# Fitting a minibinder to a BON domain-containing protein

An arginine, with its long nonpolar stem and positively charged tip, stands out from a helical surface of the target, a BON domain-containing protein. Nearby lie a tyrosine, a cysteine, leucines and several acidic residues. A 93-residue minibinder faces this site with its helices 1 and 4.

Target sequence: MMTHESGKDPRSASRSKDREDLAQCIEGYIERRASGRIRDLHVVCSEDKIILQGRSRTYHAKQLAQEAALDLTDGHSLLANQIVVC

Starting binder: SNMIVKLLIGYKDLFKEVKAEAKKQGSDAADFADKLIKLVEKLEKLDDDDNSEEIKGIVKDAIKTLKDLLKATKKLPPAQQEEVKHMVKFLAP

The predicted pose of the binder on its target:
Amino acid sequence: MMTHESGKDPRSASRSKDREDLAQCIEGYIERRASGRIRDLHVVCSEDKIILQGRSRTYHAKQLAQEAALDLTDGHSLLANQIVVC
Amino acid sequence: SNMIVKLLIGYKDLFKEVKAEAKKQGSDAADFADKLIKLVEKLEKLDDDDNSEEIKGIVKDAIKTLKDLLKATKKLPPAQQEEVKHMVKFLAP
Repeated sequence: MMTHESGKDPRSASRSKDREDLAQCIEGYIERRASGRIRDLHVVCSEDKIILQGRSRTYHAKQLAQEAALDLTDGHSLLANQIVVC
Repeated sequence: SNMIVKLLIGYKDLFKEVKAEAKKQGSDAADFADKLIKLVEKLEKLDDDDNSEEIKGIVKDAIKTLKDLLKATKKLPPAQQEEVKHMVKFLAP
């Protein structure tokens, strides 16, 4: 039996997993550049959009996270910075 | 695209931290981290317009070195292990 027995649609699952792995790399990168100041940092990657989510006590940390994401994407993707300063 | 190159360059500070920690422990990870730093420094000097084949070769070498580093990270802080793991998973699916 040629197995798809892993139980996954290889095409759909593979592209979704690639975006999730990229999002994890971007999260780690941002966490390093903002010195861990973004609480509940979460990055969502789609084909043409990157969304930053989380909470920060300062606008400076929110801006550091945005600058880090812009550096990585080189303006290739639309960036939505949804980090809340509270 | 240049995203892989930017990720590698952006993680240079991680590789320096990994090298420092691994040297304290006498771990083989120090040599792999040092190689990554040198590969990144080559990438920083290259103009993307004129050096496409060389950049591809350096990226290939960096991915291979990241895999070797991941195997050697067991004594490193968990956060460093996770960052290397995510890079390997993304770059070498």

All structures and outcomes here are computed predictions, and none has been tested by experiment. Each round mutates the binder and compares it with the parent, the best design so far.

## Round 1

What is your verdict on K6V/M87W for binding the target: a help, a hindrance, or neither?

Prediction: A hindrance. In the parent, K6 on helix 1 lies against target L72 and D74, while M87 on helix 4 grazes target C25. The variant cannot be placed reliably. Valine may be too short or tryptophan too bulky, but the pair does not separate these possibilities. The starting design remains the parent.

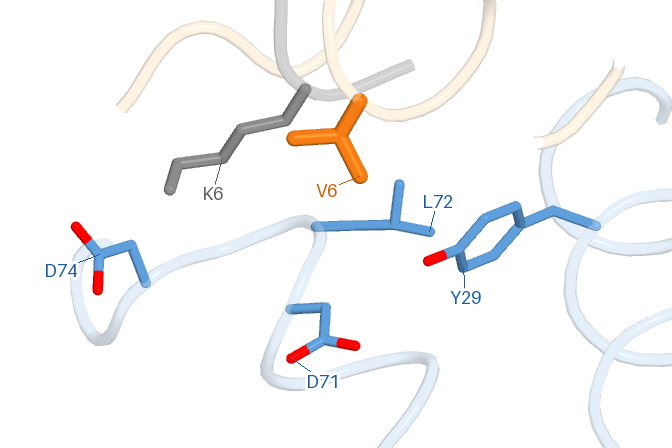
K6V beside target Y29, D71, L72 and D74, with the old side chain gray, the new one orange and the target's residues blue. These views use one predicted model apiece and draw its polar contacts as dashes; the text goes by what most predictions agree on, which may be fewer bonds.

## Round 2

Would Y11M/A79K be preferred over the parent for engaging the target?

Prediction: Yes, it binds better. On helix 1, Y11 rests against target Y29 and hydrogen-bonds to the backbone at C25 and Y29. M11 gives up these contacts and settles against target G28 and R32, where glycine's lack of a side chain plausibly leaves room for a flexible methionine. On helix 4, A79 has no lasting contact, whereas K79 forms a salt bridge with target E31. Either mutation could supply the gain, and both enter the new parent.

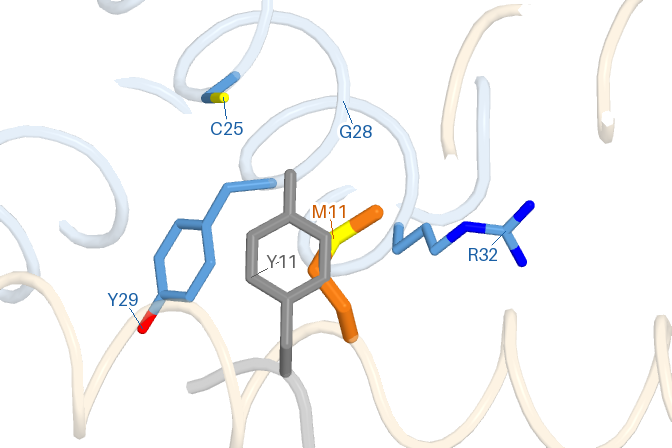
Y11M with target C25, G28, Y29 and R32.

## Round 3

Does K6V alone weaken or strengthen the association with the target?

Prediction: It weakens it. In this parent, K6 lies along target L72, hydrogen-bonds to the backbone of D71 and forms a salt bridge with D74. Valine touches target Y29, D71 and L72 but can make neither polar interaction. A new backbone hydrogen bond between binder G10 and target R33 is not enough to compensate. Lysine's charged tip appears to matter here, and K6 stays.

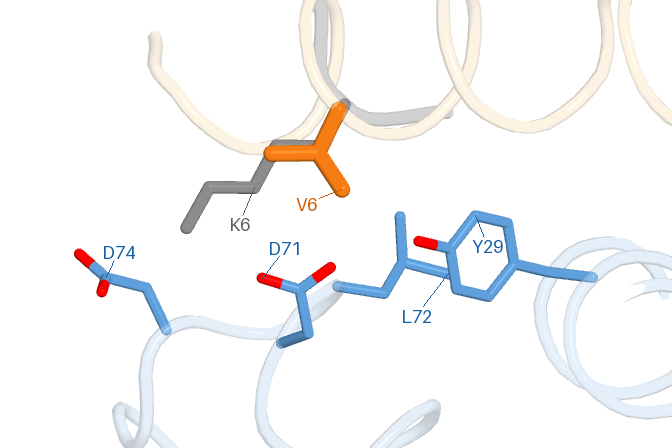
K6V with target Y29, D71, L72 and D74.

## Round 4

Would E83R/F90M tighten or loosen the grip on the target?

Prediction: Loosen it greatly. Both positions are on helix 4. The parent's E83 forms a salt bridge with target R32, despite sitting near the like-charged E31, and F90 covers target D21, L22 and C25. No dependable binding arrangement emerges for the variant. Arginine might suit E31 but would repel R32, while methionine lacks phenylalanine's broad, flat face. Either could be responsible, and the parent stands.

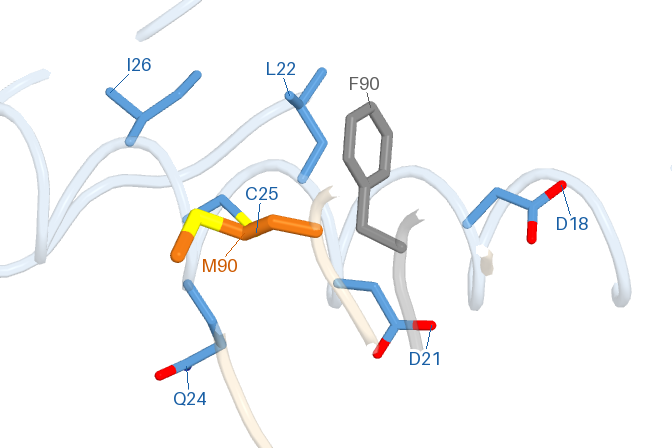
F90M, with the variant laid onto the parent's pose, near target D18, D21, L22, Q24, C25 and I26.

## Round 5

Which label fits K6I/K89N: beneficial, detrimental, or neutral?

Prediction: Strongly detrimental. Like valine before it, I6 touches target Y29, D71 and L72 but loses lysine's hydrogen bond and salt bridge. Position 89, on helix 4, only brushes target D21 as either lysine or asparagine. Removing two positive charges near target aspartates may be costly, though the contacts do not explain why this loss exceeds that of K6V. Neither mutation is kept.

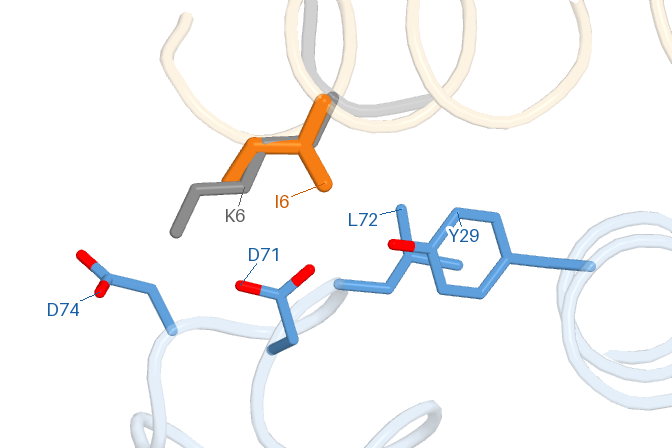
K6I with target Y29, D71, L72 and D74.

## Round 6

How do you judge L14R: a help, a hindrance, or neither?

Prediction: A major hindrance. L14, on helix 1, rests against target R32, and a leucine is well suited to an arginine's nonpolar stem. With R14, the binder has no reliable placement. The likely reason is that a nonpolar contact gives way to a charged group, here one that would also repel R32. L14 stays.

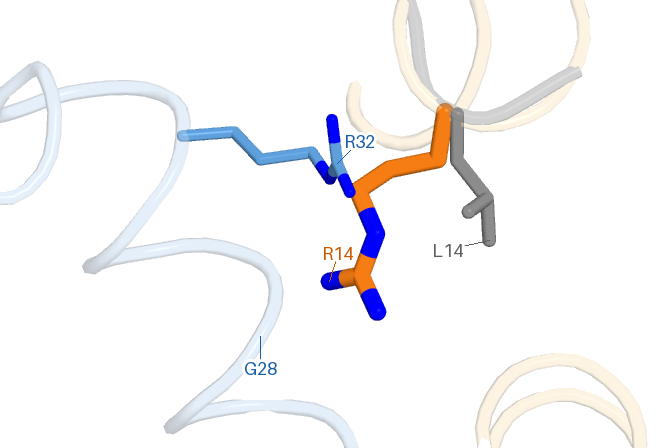
L14R, with the variant laid onto the parent's pose, near target G28 and R32.

## Round 7

Would L14D/K79N engage the target better than the parent does?

Prediction: No, the parent binds far better. Aspartate could in principle attract target R32, but it offers little of leucine's nonpolar surface. Asparagine at 79 cannot keep the salt bridge to target E31. The variant's position on the target is uncertain, and with two contacts altered, neither mutation can be blamed alone. Both are dropped.

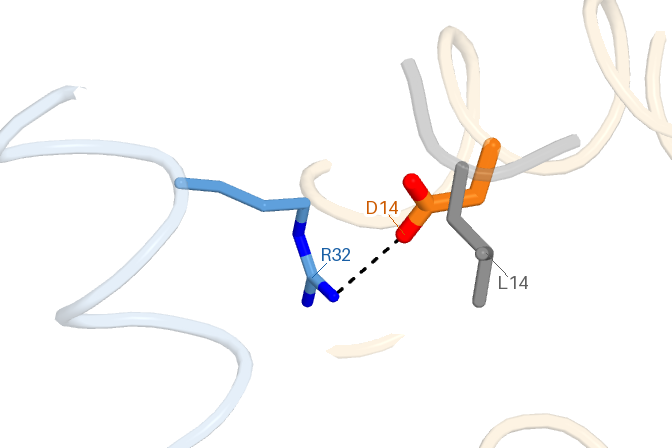
L14D beside target R32.

## Round 8

Is the association weakened or strengthened by L14D/E17D?

Prediction: Greatly weakened. In the parent, helix 1 meets target R32 twice, through L14's nonpolar contact and E17's salt bridge. Two aspartates add negative charge there, yet yield no convincing complex. D17 may be too short to replace glutamate, and aspartate also favors helices less than either original residue. Opposite charge alone does not seem sufficient, and the parent is unchanged.

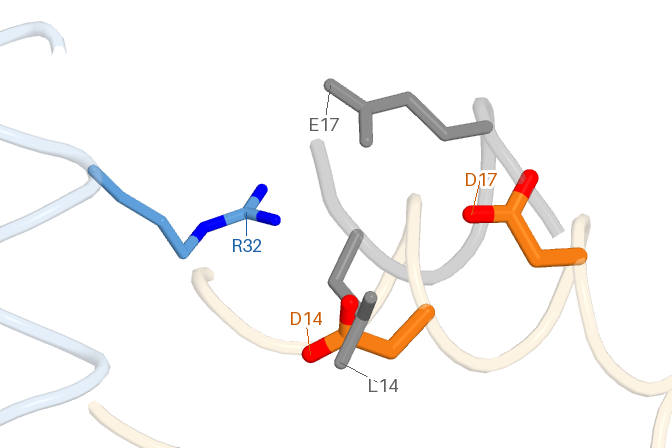
L14D/E17D beside target R32.

## Round 9

Does the grip on the target tighten or loosen with M87Y/F90I?

Prediction: It loosens greatly. These mutations put a ring at 87, where methionine just reaches target C25, and remove the ring at 90 that covers target D21, L22 and C25. The variant cannot be positioned with confidence. Tyrosine may crowd the interface, or branched isoleucine may cover the patch poorly. M87 and F90 remain.

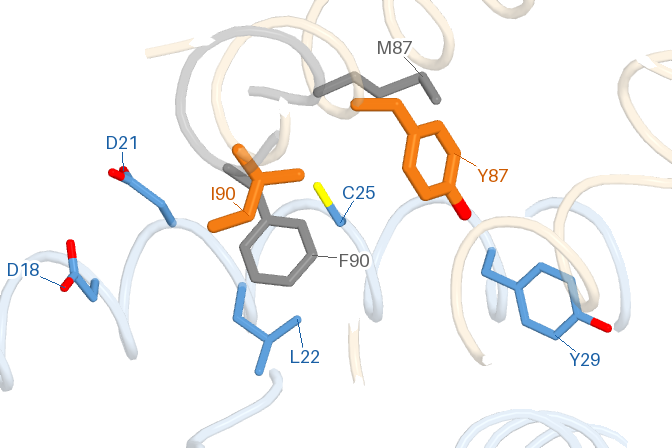
M87Y/F90I with target D18, D21, L22, C25 and Y29.

## Round 10

Choose one label for L7V/L14E: beneficial, detrimental, or neutral?

Prediction: Strongly detrimental. On helix 1, the parent's L7 nestles against target C25 and Y29, and L14 against R32. The variant has no trustworthy fit. Valine may fall short of the surface that leucine reaches, while glutamate again brings charge to position 14. The losses with arginine, aspartate and glutamate all fit a preference for a nonpolar residue there, though only L14R is tested alone. Both leucines stay.

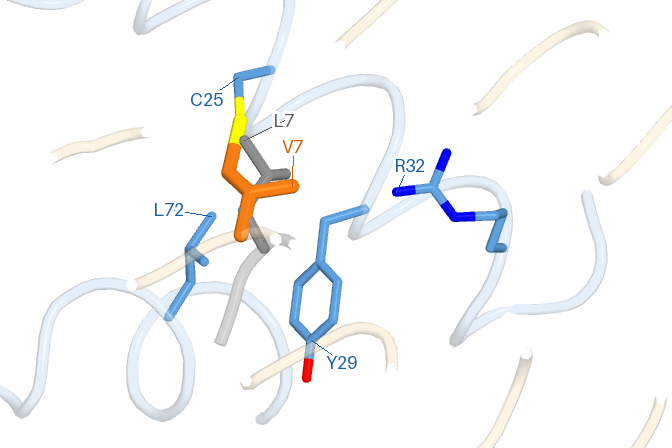
L7V with target C25, Y29, R32 and L72.

## Round 11

What is your verdict on V18I/P93N: a help, a hindrance, or neither?

Prediction: A help. Position 18, on helix 1, has no persistent target contact with either side chain. At the binder's C-terminal end, P93 only skims target D18, whereas N93, which can donate hydrogen bonds, forms one with it.

Elsewhere, binder H86 gains a hydrogen bond to target D21 and M87 closes onto target C25, while M3 loses touch with target L22. N93 offers the more visible explanation, but an indirect effect of I18 cannot be excluded. Both join the new parent.

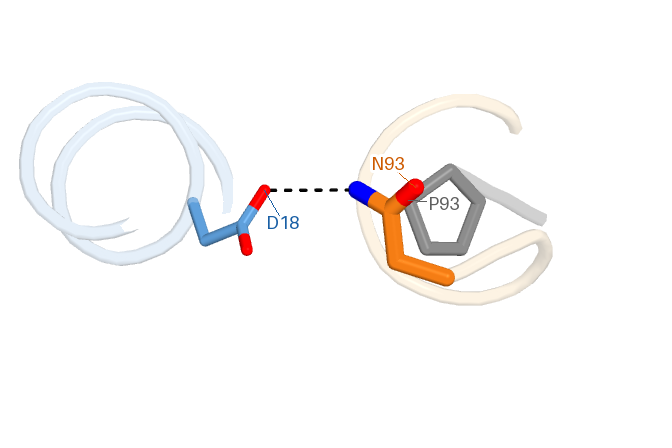
P93N beside target D18, with the old binder laid onto the new pose.

## Round 12

Would G10E/A92S be preferred over the parent?

Prediction: No, the parent binds much better. G10, on helix 1, lightly touches target Y29 and R32, while A92, on helix 4, has no regular contact. The variant finds no well-defined placement. Glycine may allow a close approach that glutamate obstructs, although serine could also contribute by making helix 4 less stable. Neither mutation is carried forward.

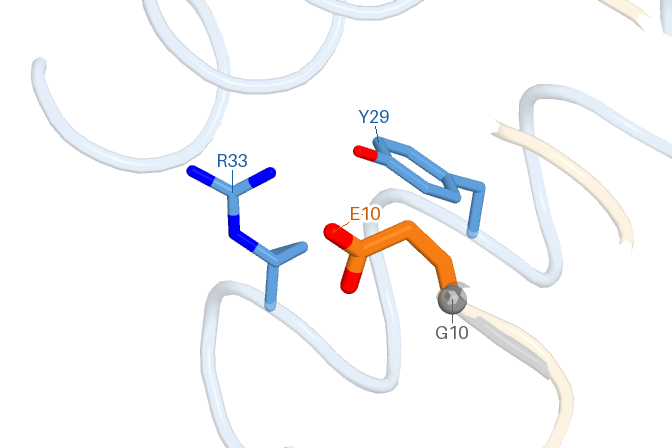
G10E, with the variant laid onto the parent's pose, near target Y29 and R33.

## Round 13

Does K79M/F90Y weaken or strengthen the association?

Prediction: It weakens it greatly. M79 loses the salt bridge to target E31 and finds no replacement contact. Y90 still covers target D21, L22 and C25, but binder H86 loses its hydrogen bond to D21 and M87 leaves C25. Binder M3 regains target L22, and E83 no longer sits close to target E31, yet the balance is unfavorable. The missing charge, the added hydroxyl or both may unsettle helix 4. The parent stands.

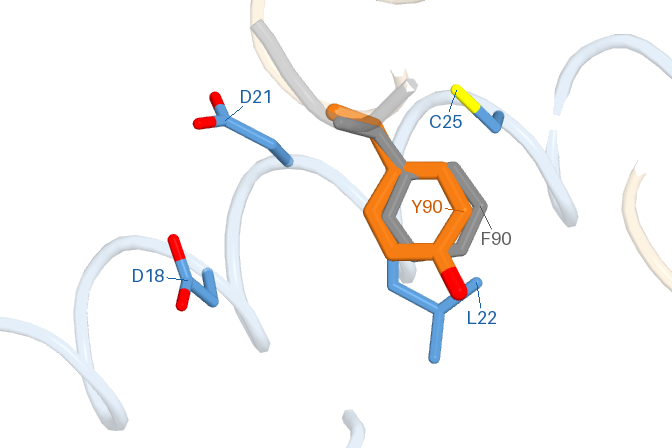
F90Y with target D18, D21, L22 and C25.

## Round 14

Would E83D/H86R tighten or loosen the grip?

Prediction: Loosen it. D83 keeps both the salt bridge to target R32 and the unfavorable proximity to E31. R86, also on helix 4, stays against target Q24 but trades histidine's hydrogen bond to D21 for a salt bridge with E27.

Binder D13 gains a salt bridge to target R32 and M3 touches target L22 again, while M11 leaves target G28 and M87 leaves C25. The extra salt bridges may not repay the loss of close fit. Both mutations are dropped.

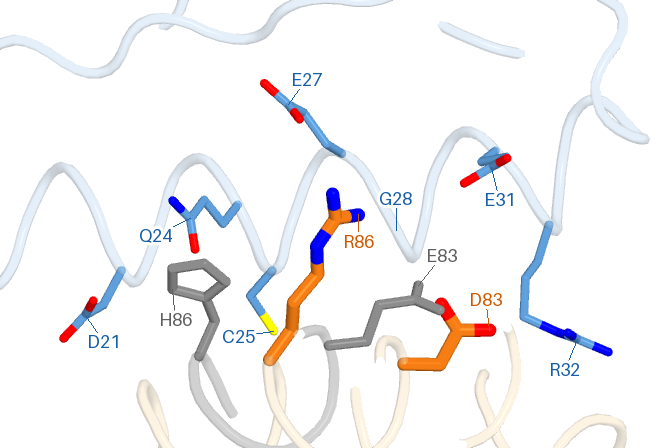
E83D/H86R with target D21, Q24, C25, E27, G28, E31 and R32.

## Round 15

Is E83K/F90G best labelled beneficial, detrimental, or neutral?

Prediction: Severely detrimental. Lysine reverses the charge that pairs with target R32. Glycine removes the entire side chain covering target D21, L22 and C25, and tends to destabilize a helix. No credible complex results. As in round 4, both positions change together, so their separate costs are unknown. E83 and F90 stay.

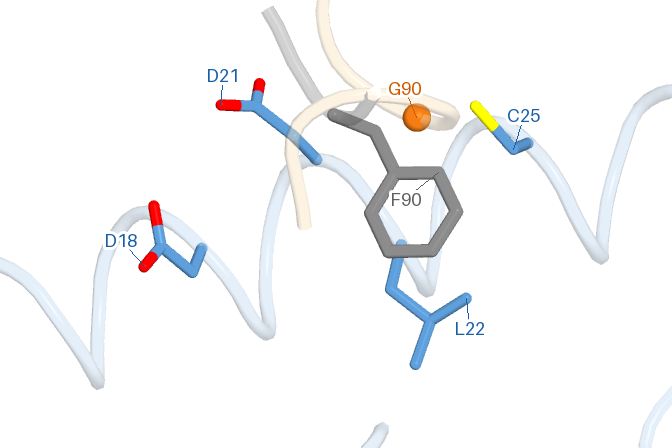
F90G, with the variant laid onto the parent's pose, near target D18, D21, L22 and C25.

## Round 16

How do you judge K89R: a help, a hindrance, or neither?

Prediction: A help. In this parent, K89 leans against target D21 without forming a salt bridge. R89 keeps that contact and adds the bridge. The charge is unchanged, so arginine's longer reach and broad guanidinium group probably meet the carboxylate better. This single mutation accounts for the gain and enters the new parent.

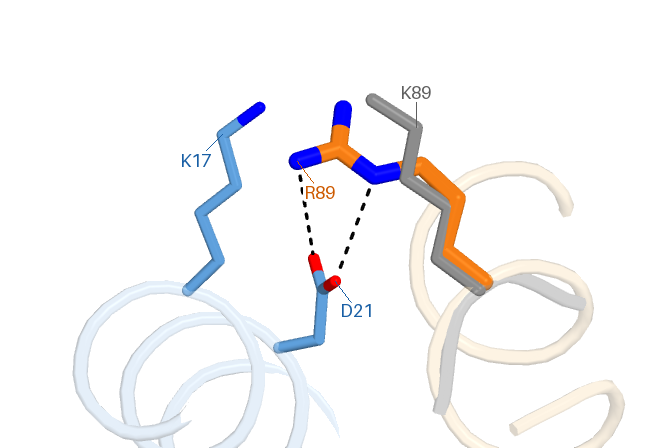
K89R with target K17 and D21.

## Round 17

Would V5I/I55V be preferred over the parent for engaging the target?

Prediction: No, they bind about equally well. Position 5 on helix 1 gains a methyl group and position 55 on helix 3 loses one. Neither makes sustained contact with the target before or after, which fits the lack of a clear effect. The parent is retained.

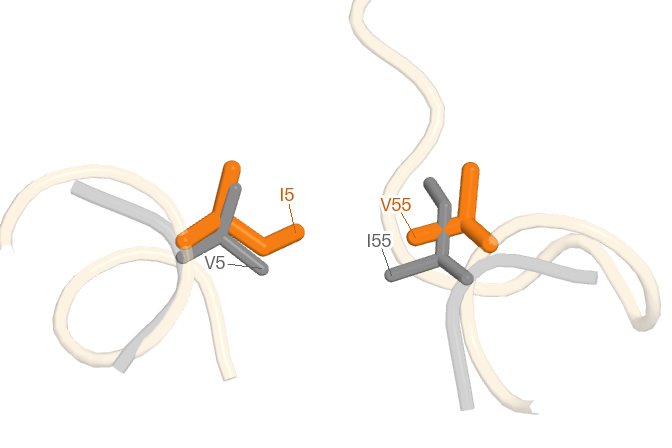
V5I/I55V, with no target residue close enough to be drawn.

## What the predictions favor

The best design comes from round 16 and carries Y11M/V18I/A79K/K89R/P93N. It is predicted to bind far better than the starting design, with a confidently modelled interface.

Final binder: SNMIVKLLIGMKDLFKEIKAEAKKQGSDAADFADKLIKLVEKLEKLDDDDNSEEIKGIVKDAIKTLKDLLKATKKLPPKQQEEVKHMVRFLAN

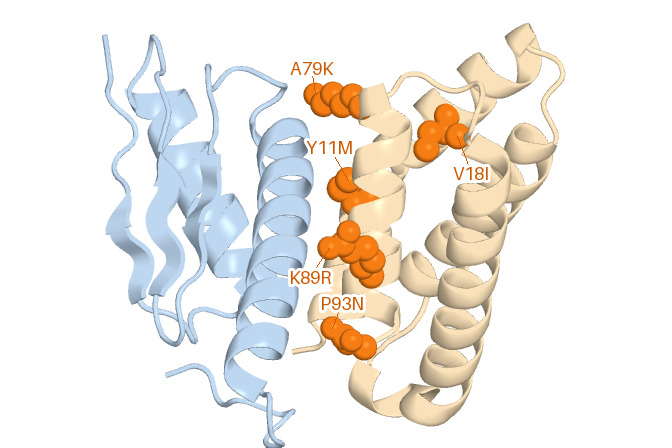
The whole final complex, with the target pale blue, the binder pale orange and the side chains that differ from the start as orange spheres.

On helix 1, the predictions favor nonpolar side chains: M3 against target L72 and T73, L7 against C25 and Y29, M11 against G28 and R32, and L14 against R32. Lysine at 6 reaches the backbone of target D71 and the charge of D74, and glutamate at 17 pairs with R32.

On helix 4, they favor M87 against target C25 and phenylalanine at 90 over D21, L22 and C25. Polar partners surround these contacts: K79 for target E31, E83 for R32, H86 and R89 for D21, and the terminal N93 for D18.

The clearest things to avoid are replacing K6 with a short nonpolar residue and putting charge at 14. Variants that enlarge G10, shorten L7, put a ring at 87, reverse the charge at 83, remove it at 79 or replace F90 also fare poorly, though each includes a second mutation. Overall, the predictions favor keeping the close nonpolar fit and adding polar contacts where they leave it undisturbed.